# Fitting a minibinder to a bacterial lipocalin-like protein

How can a small helical protein cover an oily surface while also satisfying the polar groups around it? This site, on a bacterial lipocalin-like domain-containing protein, poses that problem: its strands offer aromatic and aliphatic side chains, while its loops mix in charges and backbone groups.

Target sequence: MTHVDLIPTAFTPTGGYGEAGEAKSARSMPAPILDGCTTPLGDGVPDLRGTWRVVDVRSNGEPLKSEDPIWSHVERIEQAGNRAIVTGGGVIHDFRSCDGTLENGVHDVMAADYTTQITVAASYEDGVLVLRPEGADGFEVKRWIEGDELVWDFSSIFVARLQRVEA

Starting binder, 89 residues: MEEELDRDLREYVRFINAMLSPFLHREFRKLFKAFINGEIDAEEFMERMDKLMEEYKDDPSLTLSFIIYKNIKKIFDRLKREFRAKLLQ

Modelled complex:
């Protein structure tokens, strides 16, 4: 039984998780970082936990063509207390606390090259996990639950709906 | 002053690249990286991206890449308008 605060911050492995050049899927993901953690979700924290696959993606209300590789996207969300870990695209982004501060946000590499550093703050706002990258004024990446689906709103550029991957 | 426009657009493209690069077409990623690293300026970036969009216009696997680029164009057009407004004060 491990309290969430005792689990060290996870970082993206050199070159990203999985095999180099391999498509990133649920099978390529490392073991859950918070495995064995029993800390409950904090007060007012929405339960986004799961491994999620894209089942719909739209821009300005129009679905993207099914050939677009975003349709194959899978991500995992782990949560305990106020901590959230979003694993996808080869990166493991560990938000030590979703308290709106950069200090307790992600300080890790971007999925583009697995070397360039980014800093991202996270907060929970009215049932929505909101990510705000440092230096990208007005840019917000939002995630929330509608029914049994995770909604992923990437700064209104696209909106995706994801369903849990069956174990 | 044009360096200010390039800097502002470059930061926006850095964020987009950071978050969405796995979903971008390989040739779009190459140009994003060249622009982010300062190897080309914003006008050259937009010109080369326009050529890529025309070259790949019928490829349905690039719909997100096209949407992202169109948003980048909107941002650059806005930044240019704001820059010109500063010059007229």
């Amino acid at each position: 039984m491990t309290h969430v605060d005792l689990i060290p911050t996870a970082f993206t492995p050199t070159g990203g998780y999985g095999e180099a050049g391999e498509a990133k899927s649920a099978r390529s993901m490392p073991a859950p970082i918070l495995d064995g953690c029993t800390t409950p979700l904090g007060d007012g924290v929405p339960d986004l936990r799961g491994t999620w696959r894209v089942v719909d993606v739209r821009s300005n209300g129009e679905p993207l063509k099914s050939e677009d590789p975003i349709w194959s996207h899978v991500e995992r969300i782990e949560q305990a207390g106020n901590r959230a870990i979003v694993t996808g695209g080869g990166v493991i982004h560990d938000f030590r606390s979703c308290d709106g501060t950069l200090e307790n946000g992600v300080h890790d590499v971007m999925a583009a090259d697995y070397t360039t550093q980014i800093t991202v703050a996270a907060s929970y706002e009215d049932g929505v996990l909101v990510l705000r990258p440092e230096g990208a004024d007005g840019f917000e990446v939002k995630r929330w639950i509608e029914g049994d689906e995770l909604v992923w709103d990437f700064s209104s550029i696209f909106v995706a709906r994801l369903q849990r991957v069956e174990a | 002053m044009e360096e200010e426009l390039d800097r502002d657009l470059r930061e926006y493209v850095r964020f987009i690249n950071a978050m969405l690069s796995p979903f971008l077409h390989r040739e779009f990623r190459k140009l994003f990286k060249a622009f982010i690293n300062g190897e080309i300026d914003a006008e050259e970036f937009m010109e080369r991206m326009d050529k890529l969009m025309e070259e790949y216009k019928d490829d349905p696997s690039l719909t997100l890449s096209f949407i992202i680029y169109k948003n980048i164009k909107k941002i650059f057009d806005r930044l240019k308008r704001e820059f010109r407004a500063k010059l007229l004060q």

All structures and outcomes here are computed, not measured. Each design mutates the running best, initially the starting binder, and is compared with it.

## Design 1: Ala18→Val, Phe23→Leu

Q: What happens when helix 1 gets two branched aliphatic side chains?

A: The design ranks far lower and has no reliable pose. Originally, Ala18 touches target Met110, and Phe23 rests against target Ile70, His73 and Trp152. Leucine may be a poor substitute for a ring among those aromatic neighbours.

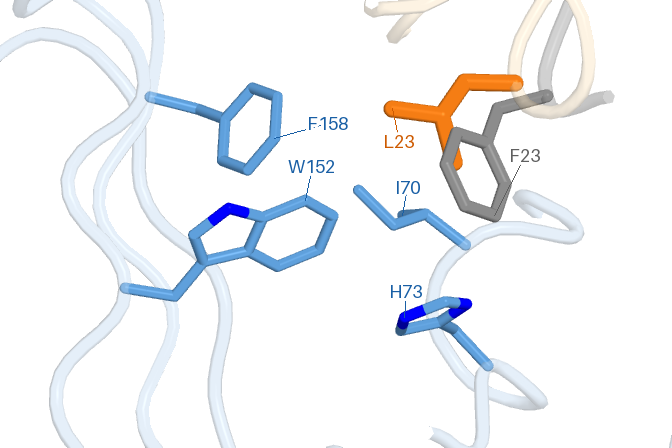
Phe23→Leu overlaid on the earlier pose near target Ile70, His73 and Trp152, with the old side chain gray, the new orange and the target blue. Throughout, dashed lines are the polar contacts of just the one model drawn; the discussion ignores those that don't recur across predictions.

## Design 2: Phe23→Leu, Leu64→His

Q: How does Leu23 fare alongside histidine in helix 4?

A: The predicted effect is strongly negative, and placement is uncertain. Binder Leu64 normally nestles against target Leu64, Ile70 and Phe158, an oily group that probably disfavors polar histidine. Either mutation could be responsible.

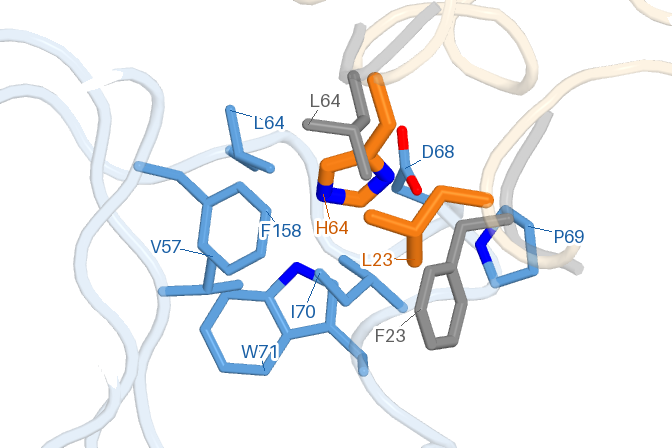
Leu64→His and Phe23→Leu overlaid on the earlier pose near target Leu64, Ile70 and Phe158.

## Design 3: Phe15→His, Leu20→Arg

Q: Can helix 1 take polar residues here?

A: This pair is predicted to be highly deleterious, leaving no dependable pose. Phe15 had covered target Pro133 and Ala136, and Leu20 target Phe154 and Phe158. Burying arginine's charge there would likely be costly.

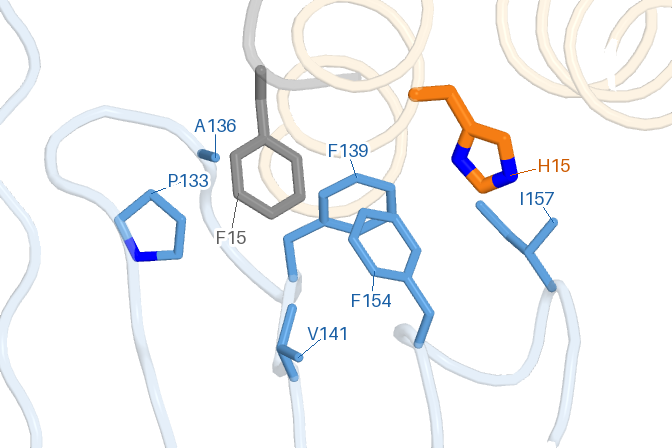
Phe15→His overlaid on the earlier pose near target Pro133, Ala136 and Phe139.

## Design 4: Tyr12→Ile, Leu64→Phe

Q: What if a ring leaves helix 1 and another joins helix 4?

A: The result is inferior by the score, with an unresolved pose. Isoleucine removes the ring that met target Phe139, while Phe64 may be the wrong shape for leucine's niche.

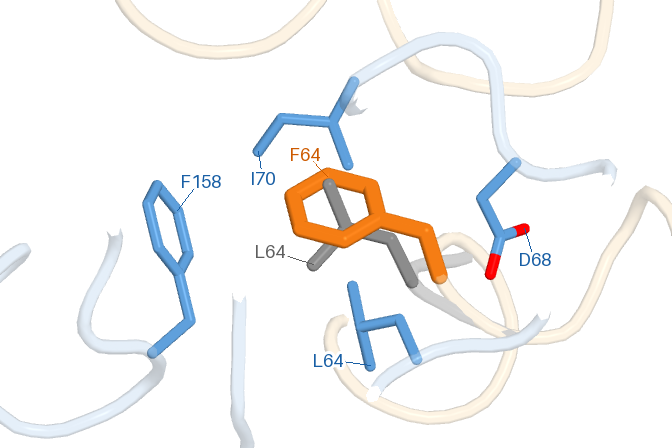
Leu64→Phe beside target Leu64, Asp68, Ile70 and Phe158.

## Design 5: Phe15→Leu, Leu20→Val, Leu62→Gly

Q: What do smaller side chains do?

A: The modelled interaction gets weaker. Leu15 trades target Ala136 for Phe139, and Val20 no longer reaches target Phe158. In the binder's loop, Gly62 gains a backbone hydrogen bond to target Lys65, but Pro60 and Ser61 lose their packing.

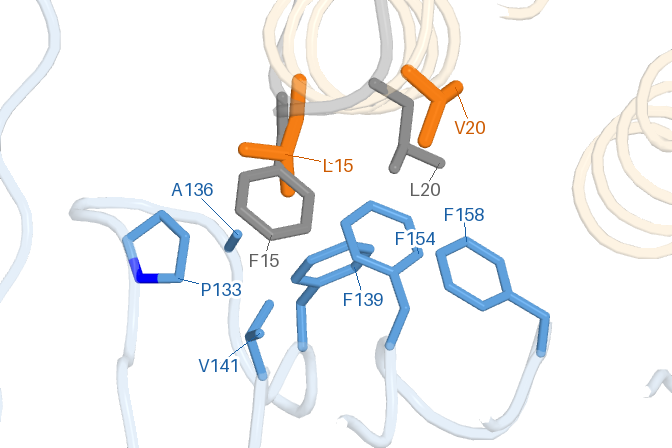
Phe15→Leu and Leu20→Val near target Pro133, Phe139, Phe154 and Phe158.

## Design 6: Leu64→Ala, Asn71→Ser

Q: How does trimming helix 4 play out?

A: It ranks much lower, and no pose is trustworthy. Asn71 only grazed target Ile157, so the likelier cause is alanine leaving a gap beside target Ile70 and Phe158.

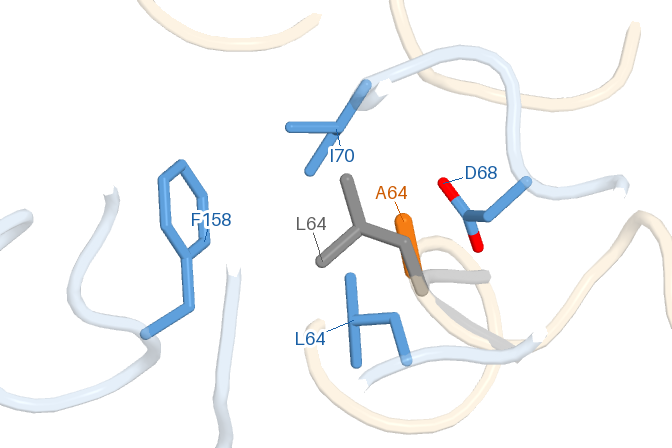
Leu64→Ala beside target Leu64, Ile70 and Phe158.

## Design 7: Phe23→Asn, Leu64→Ala

Q: And Ala64 combined with an amide at position 23?

A: The predicted effect is sharply negative, again without a settled pose. Both original side chains packed against target Ile70, so this pair plausibly strips nonpolar cover from one shared patch.

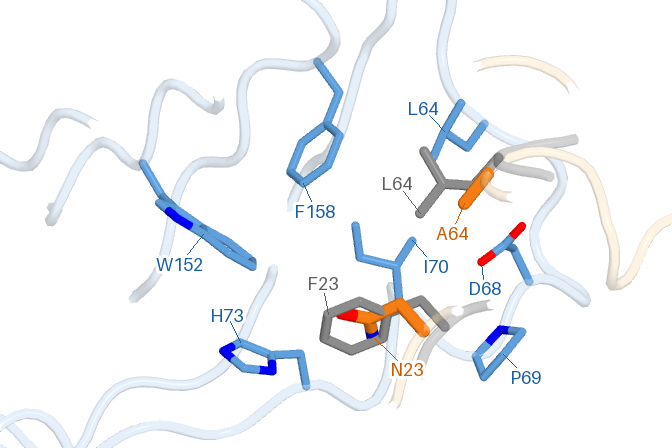
Phe23→Asn and Leu64→Ala around target Ile70, His73, Trp152 and Phe158.

## Design 8: Tyr12→Trp, Ser61→Glu, Thr63→Ser

Q: What comes of a larger ring, an acid and a smaller hydroxyl side chain?

A: The modelled interaction gets much stronger. Trp12 extends beyond target Phe139 to Ala136 and Gly138. Ser63, in helix 4, keeps threonine's backbone hydrogen bond to target Asp68 and adds side-chain bonds to Asp68 and the Lys65 backbone. Glu61 touches target Glu67, as serine did. Better polar pairing may help, though no mutation is isolated. All three enter the running best.

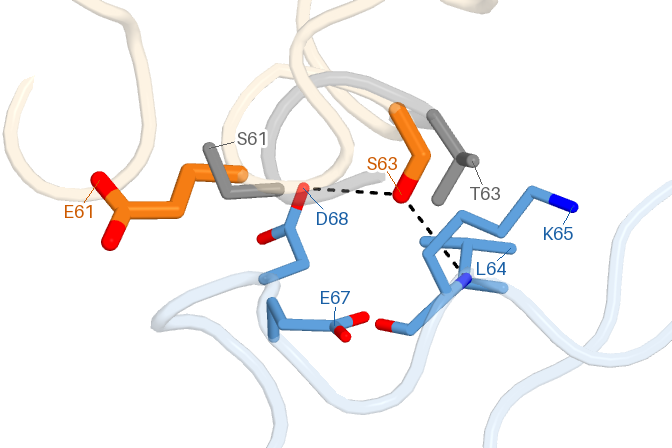
Thr63→Ser and Ser61→Glu beside target Lys65, Glu67 and Asp68.

## Design 9: Glu11→Pro, Ala18→His, Ser65→Thr

Q: How do proline and histidine in helix 1 combine with threonine in helix 4?

A: The combination ranks lower. Pro11 settles on target Gly135 and Ala136, and Thr65 brushes target Asp68. Where Ala18 touched target Ile118, histidine also reaches His93 and Met110 and hydrogen-bonds to the Ala111 backbone. However, binder Arg14 loses target Thr116, and binder Met19 loses target Val120.

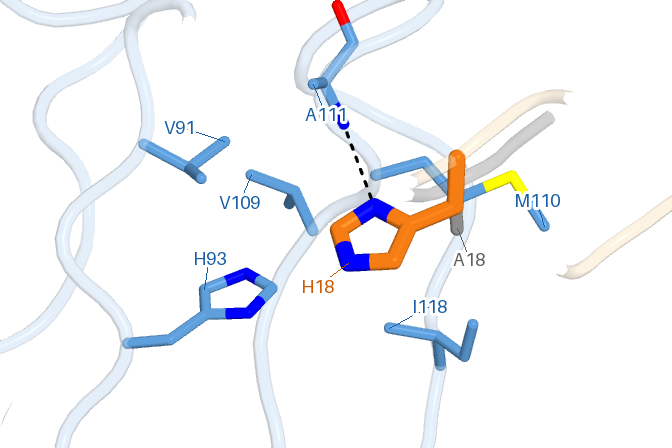
Ala18→His among target His93, Met110, Ala111 and Ile118.

## Design 10: Trp12→Tyr, Ala18→His, Ile67→Val

Q: What about His18 with two size reductions?

A: These mutations are predicted to be deleterious. Tyr12 retains only target Phe139, and Val67 swaps target Leu64 for Ile157. His18 adds target Met110, but Arg14 and Met19 lose the same partners again, suggesting that histidine nudges helix 1 aside.

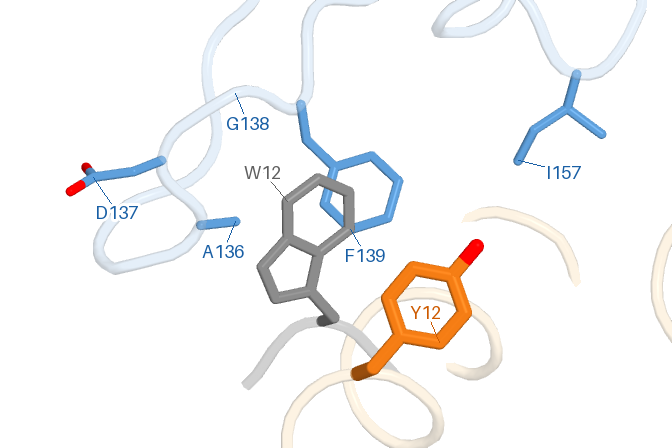
Trp12→Tyr beside target Ala136, Gly138 and Phe139.

## Design 11: Glu11→Pro, Met19→Glu

Q: What happens when an acid leaves position 11 and another appears at 19?

A: The change is predicted to be roughly neutral, and the running best stands. Glu19 keeps target Phe154 but gives up methionine's contacts with Val120 and Phe139. Pro11 packs against target Gly135 and Ala136, perhaps compensating.

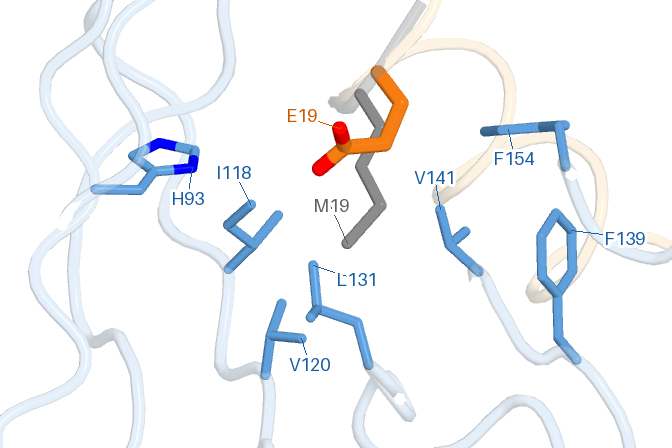
Met19→Glu near target Val120, Phe139 and Phe154.

## Design 12: Arg14→Asp, Asn17→Leu, Ser63→Trp

Q: How about a charge reversal and two larger nonpolar residues?

A: The design is far inferior by the score and lacks a credible pose. Arg14 had touched target Thr116 and hydrogen-bonded to the Gln117 backbone, while Asn17 had no steady partner. Tryptophan probably cannot reproduce Ser63's close-fitting hydrogen bonds.

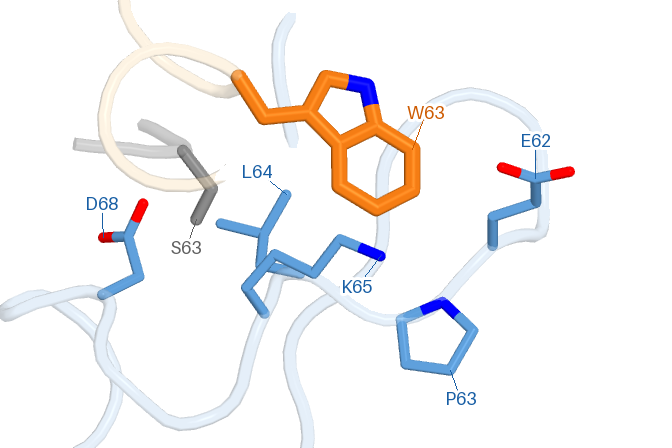
Ser63→Trp beside target Leu64, Lys65 and Asp68.

## Design 13: Trp12→Tyr, Ala18→His

Q: How does this pair behave with Ile67 left alone?

A: It ranks far below the running best. Tyr12 again loses target Ala136 and Gly138, and His18 adds target Met110 while binder Met19 slips off target Val120. The contacts don't explain why the drop exceeds that of design 10.

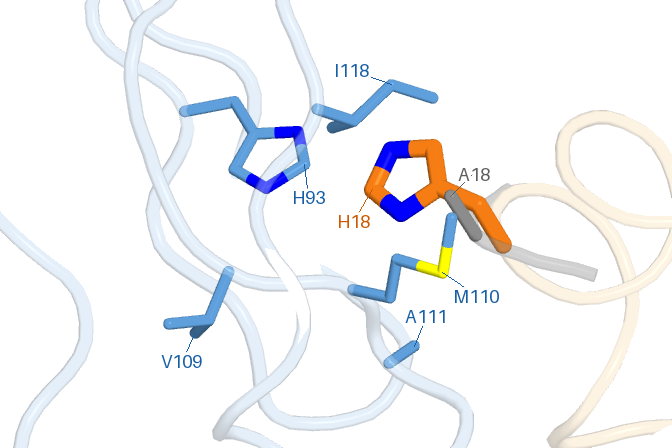
Ala18→His near target His93, Met110 and Ile118.

## Design 14: Asn17→Leu, Phe23→Tyr

Q: What if helix 1 loses an amide and gains a hydroxyl?

A: The predicted effect is positive. Leu17 finds target Ala112, where asparagine had no lasting contact. Tyr23 preserves the ring's packing on target Ile70 and His73, adds Pro69, and hydrogen-bonds to His73. Either could contribute, and both are carried forward.

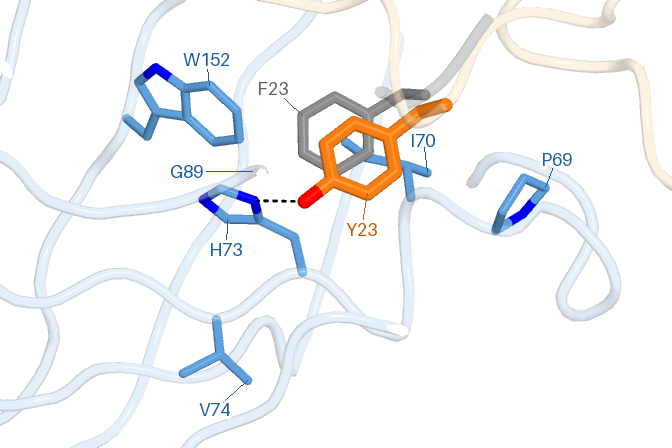
Phe23→Tyr beside target Pro69, Ile70 and His73.

## Design 15: Ile68→Asp, Asn71→Tyr

Q: Does helix 4 accommodate an acid and a ring?

A: The modelled interaction gets much weaker, and the pose becomes doubtful. Both original residues lay against target Ile157. Aspartate would put charge beside that hydrocarbon, and tyrosine may crowd it.

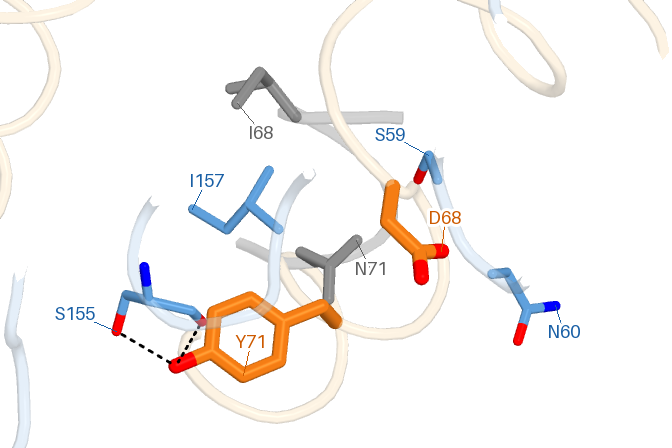
Asn71→Tyr and Ile68→Asp near target Ser59 and Ile157.

## Design 16: Ile16→Leu, Ser21→Val

Q: What do an isomer swap and the removal of a hydroxyl bring?

A: The design ranks about level, so neither mutation is kept. Leu16 adds target Phe154 and Ile157 to its Phe139 contact. Val21 meets target Trp152 but forfeits serine's hydrogen bond to the Ala112 backbone. Gains and losses may cancel.

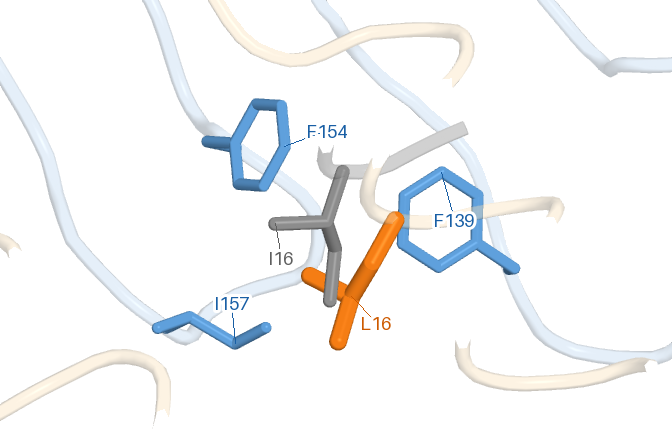
Ile16→Leu near target Phe139, Phe154 and Ile157.

## Design 17: Ile16→Leu, Pro60→Arg

Q: And Leu16 with arginine in the binder's loop?

A: This version is inferior by the score. Leu16 again reaches target Phe154, but Arg60 only skims target Lys65, whereas proline packed against both Lys65 and Glu67. Losing proline's rigidity may also matter.

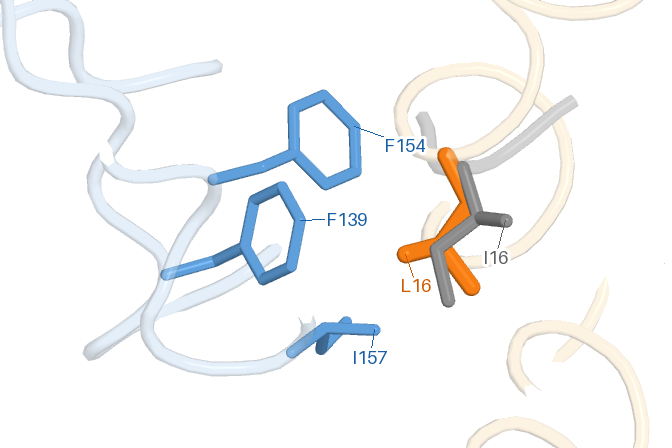
Ile16→Leu beside target Phe139, Phe154 and Ile157.

## Design 18: Glu11→Pro, Trp12→Tyr

Q: What happens when Pro11 and Tyr12 appear together?

A: The pair is predicted to be beneficial, and both mutations are kept. Pro11 retains glutamate's contacts with target Gly135 and Ala136. Tyr12 holds on to target Ala136, Phe139 and the hydrogen bond to the Asp137 backbone, trading Gly138 for packing on Asp137. Proline may help position the ring, although such similar contacts leave the gain largely unexplained.

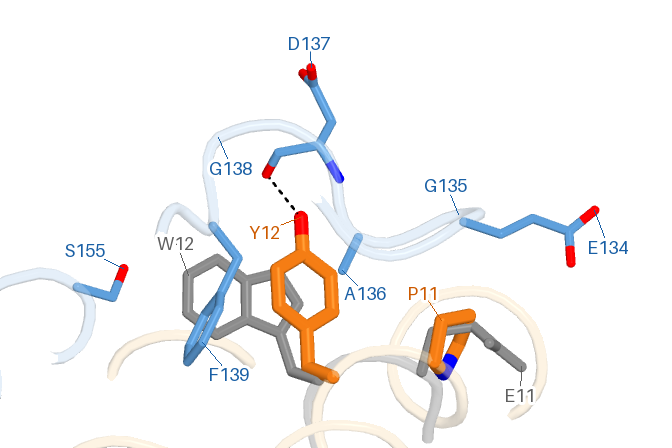
Trp12→Tyr and Glu11→Pro beside target Gly135, Ala136, Asp137 and Phe139.

## The resulting binder

Design 18 is the overall best, ranking far above the start with a confidently predicted interface. It carries Glu11→Pro, Asn17→Leu, Phe23→Tyr, Ser61→Glu and Thr63→Ser, with position 12 back to tyrosine.

Final sequence: MEEELDRDLRPYVRFILAMLSPYLHREFRKLFKAFINGEIDAEEFMERMDKLMEEYKDDPELSLSFIIYKNIKKIFDRLKREFRAKLLQ

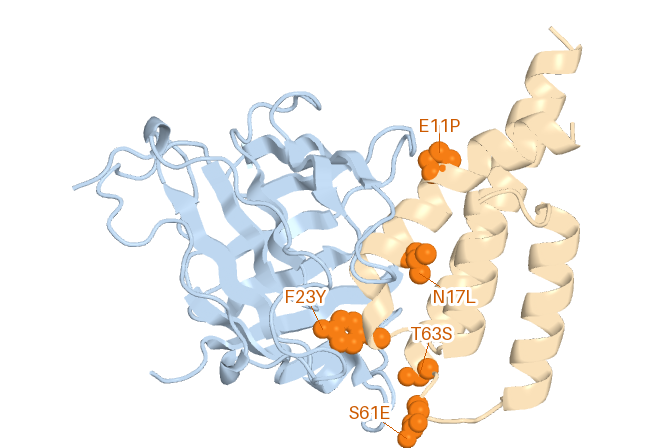
The final complex, with the target pale blue, the binder pale orange and side chains that differ from the start as orange spheres.

## What this target wants

The predictions favor a nonpolar core: binder Phe15 over target Pro133 and Phe139, Leu20 against target Trp152, Phe154 and Phe158, binder Leu64 beside target Ile70 and Phe158, and Ile68 on target Ile157. Position 23 appears to need a ring, with tyrosine also able to hydrogen-bond to target His73.

Around that core, they favor shapes that fit the target's loops: binder Pro11 and Tyr12 along target Gly135 to Phe139, Leu17 and Ser21 at target Ala112, Pro60 against target Lys65 and Glu67, and a small hydroxyl at 63 for target Lys65 and Asp68.

They disfavor designs with charge at binder position 20 or 68, bulk at 18 or 63, or replacements for the binder's Leu64, while glutamate at 19 is tolerated alongside Pro11. Because the mutations came in groups, each of these preferences remains an inference.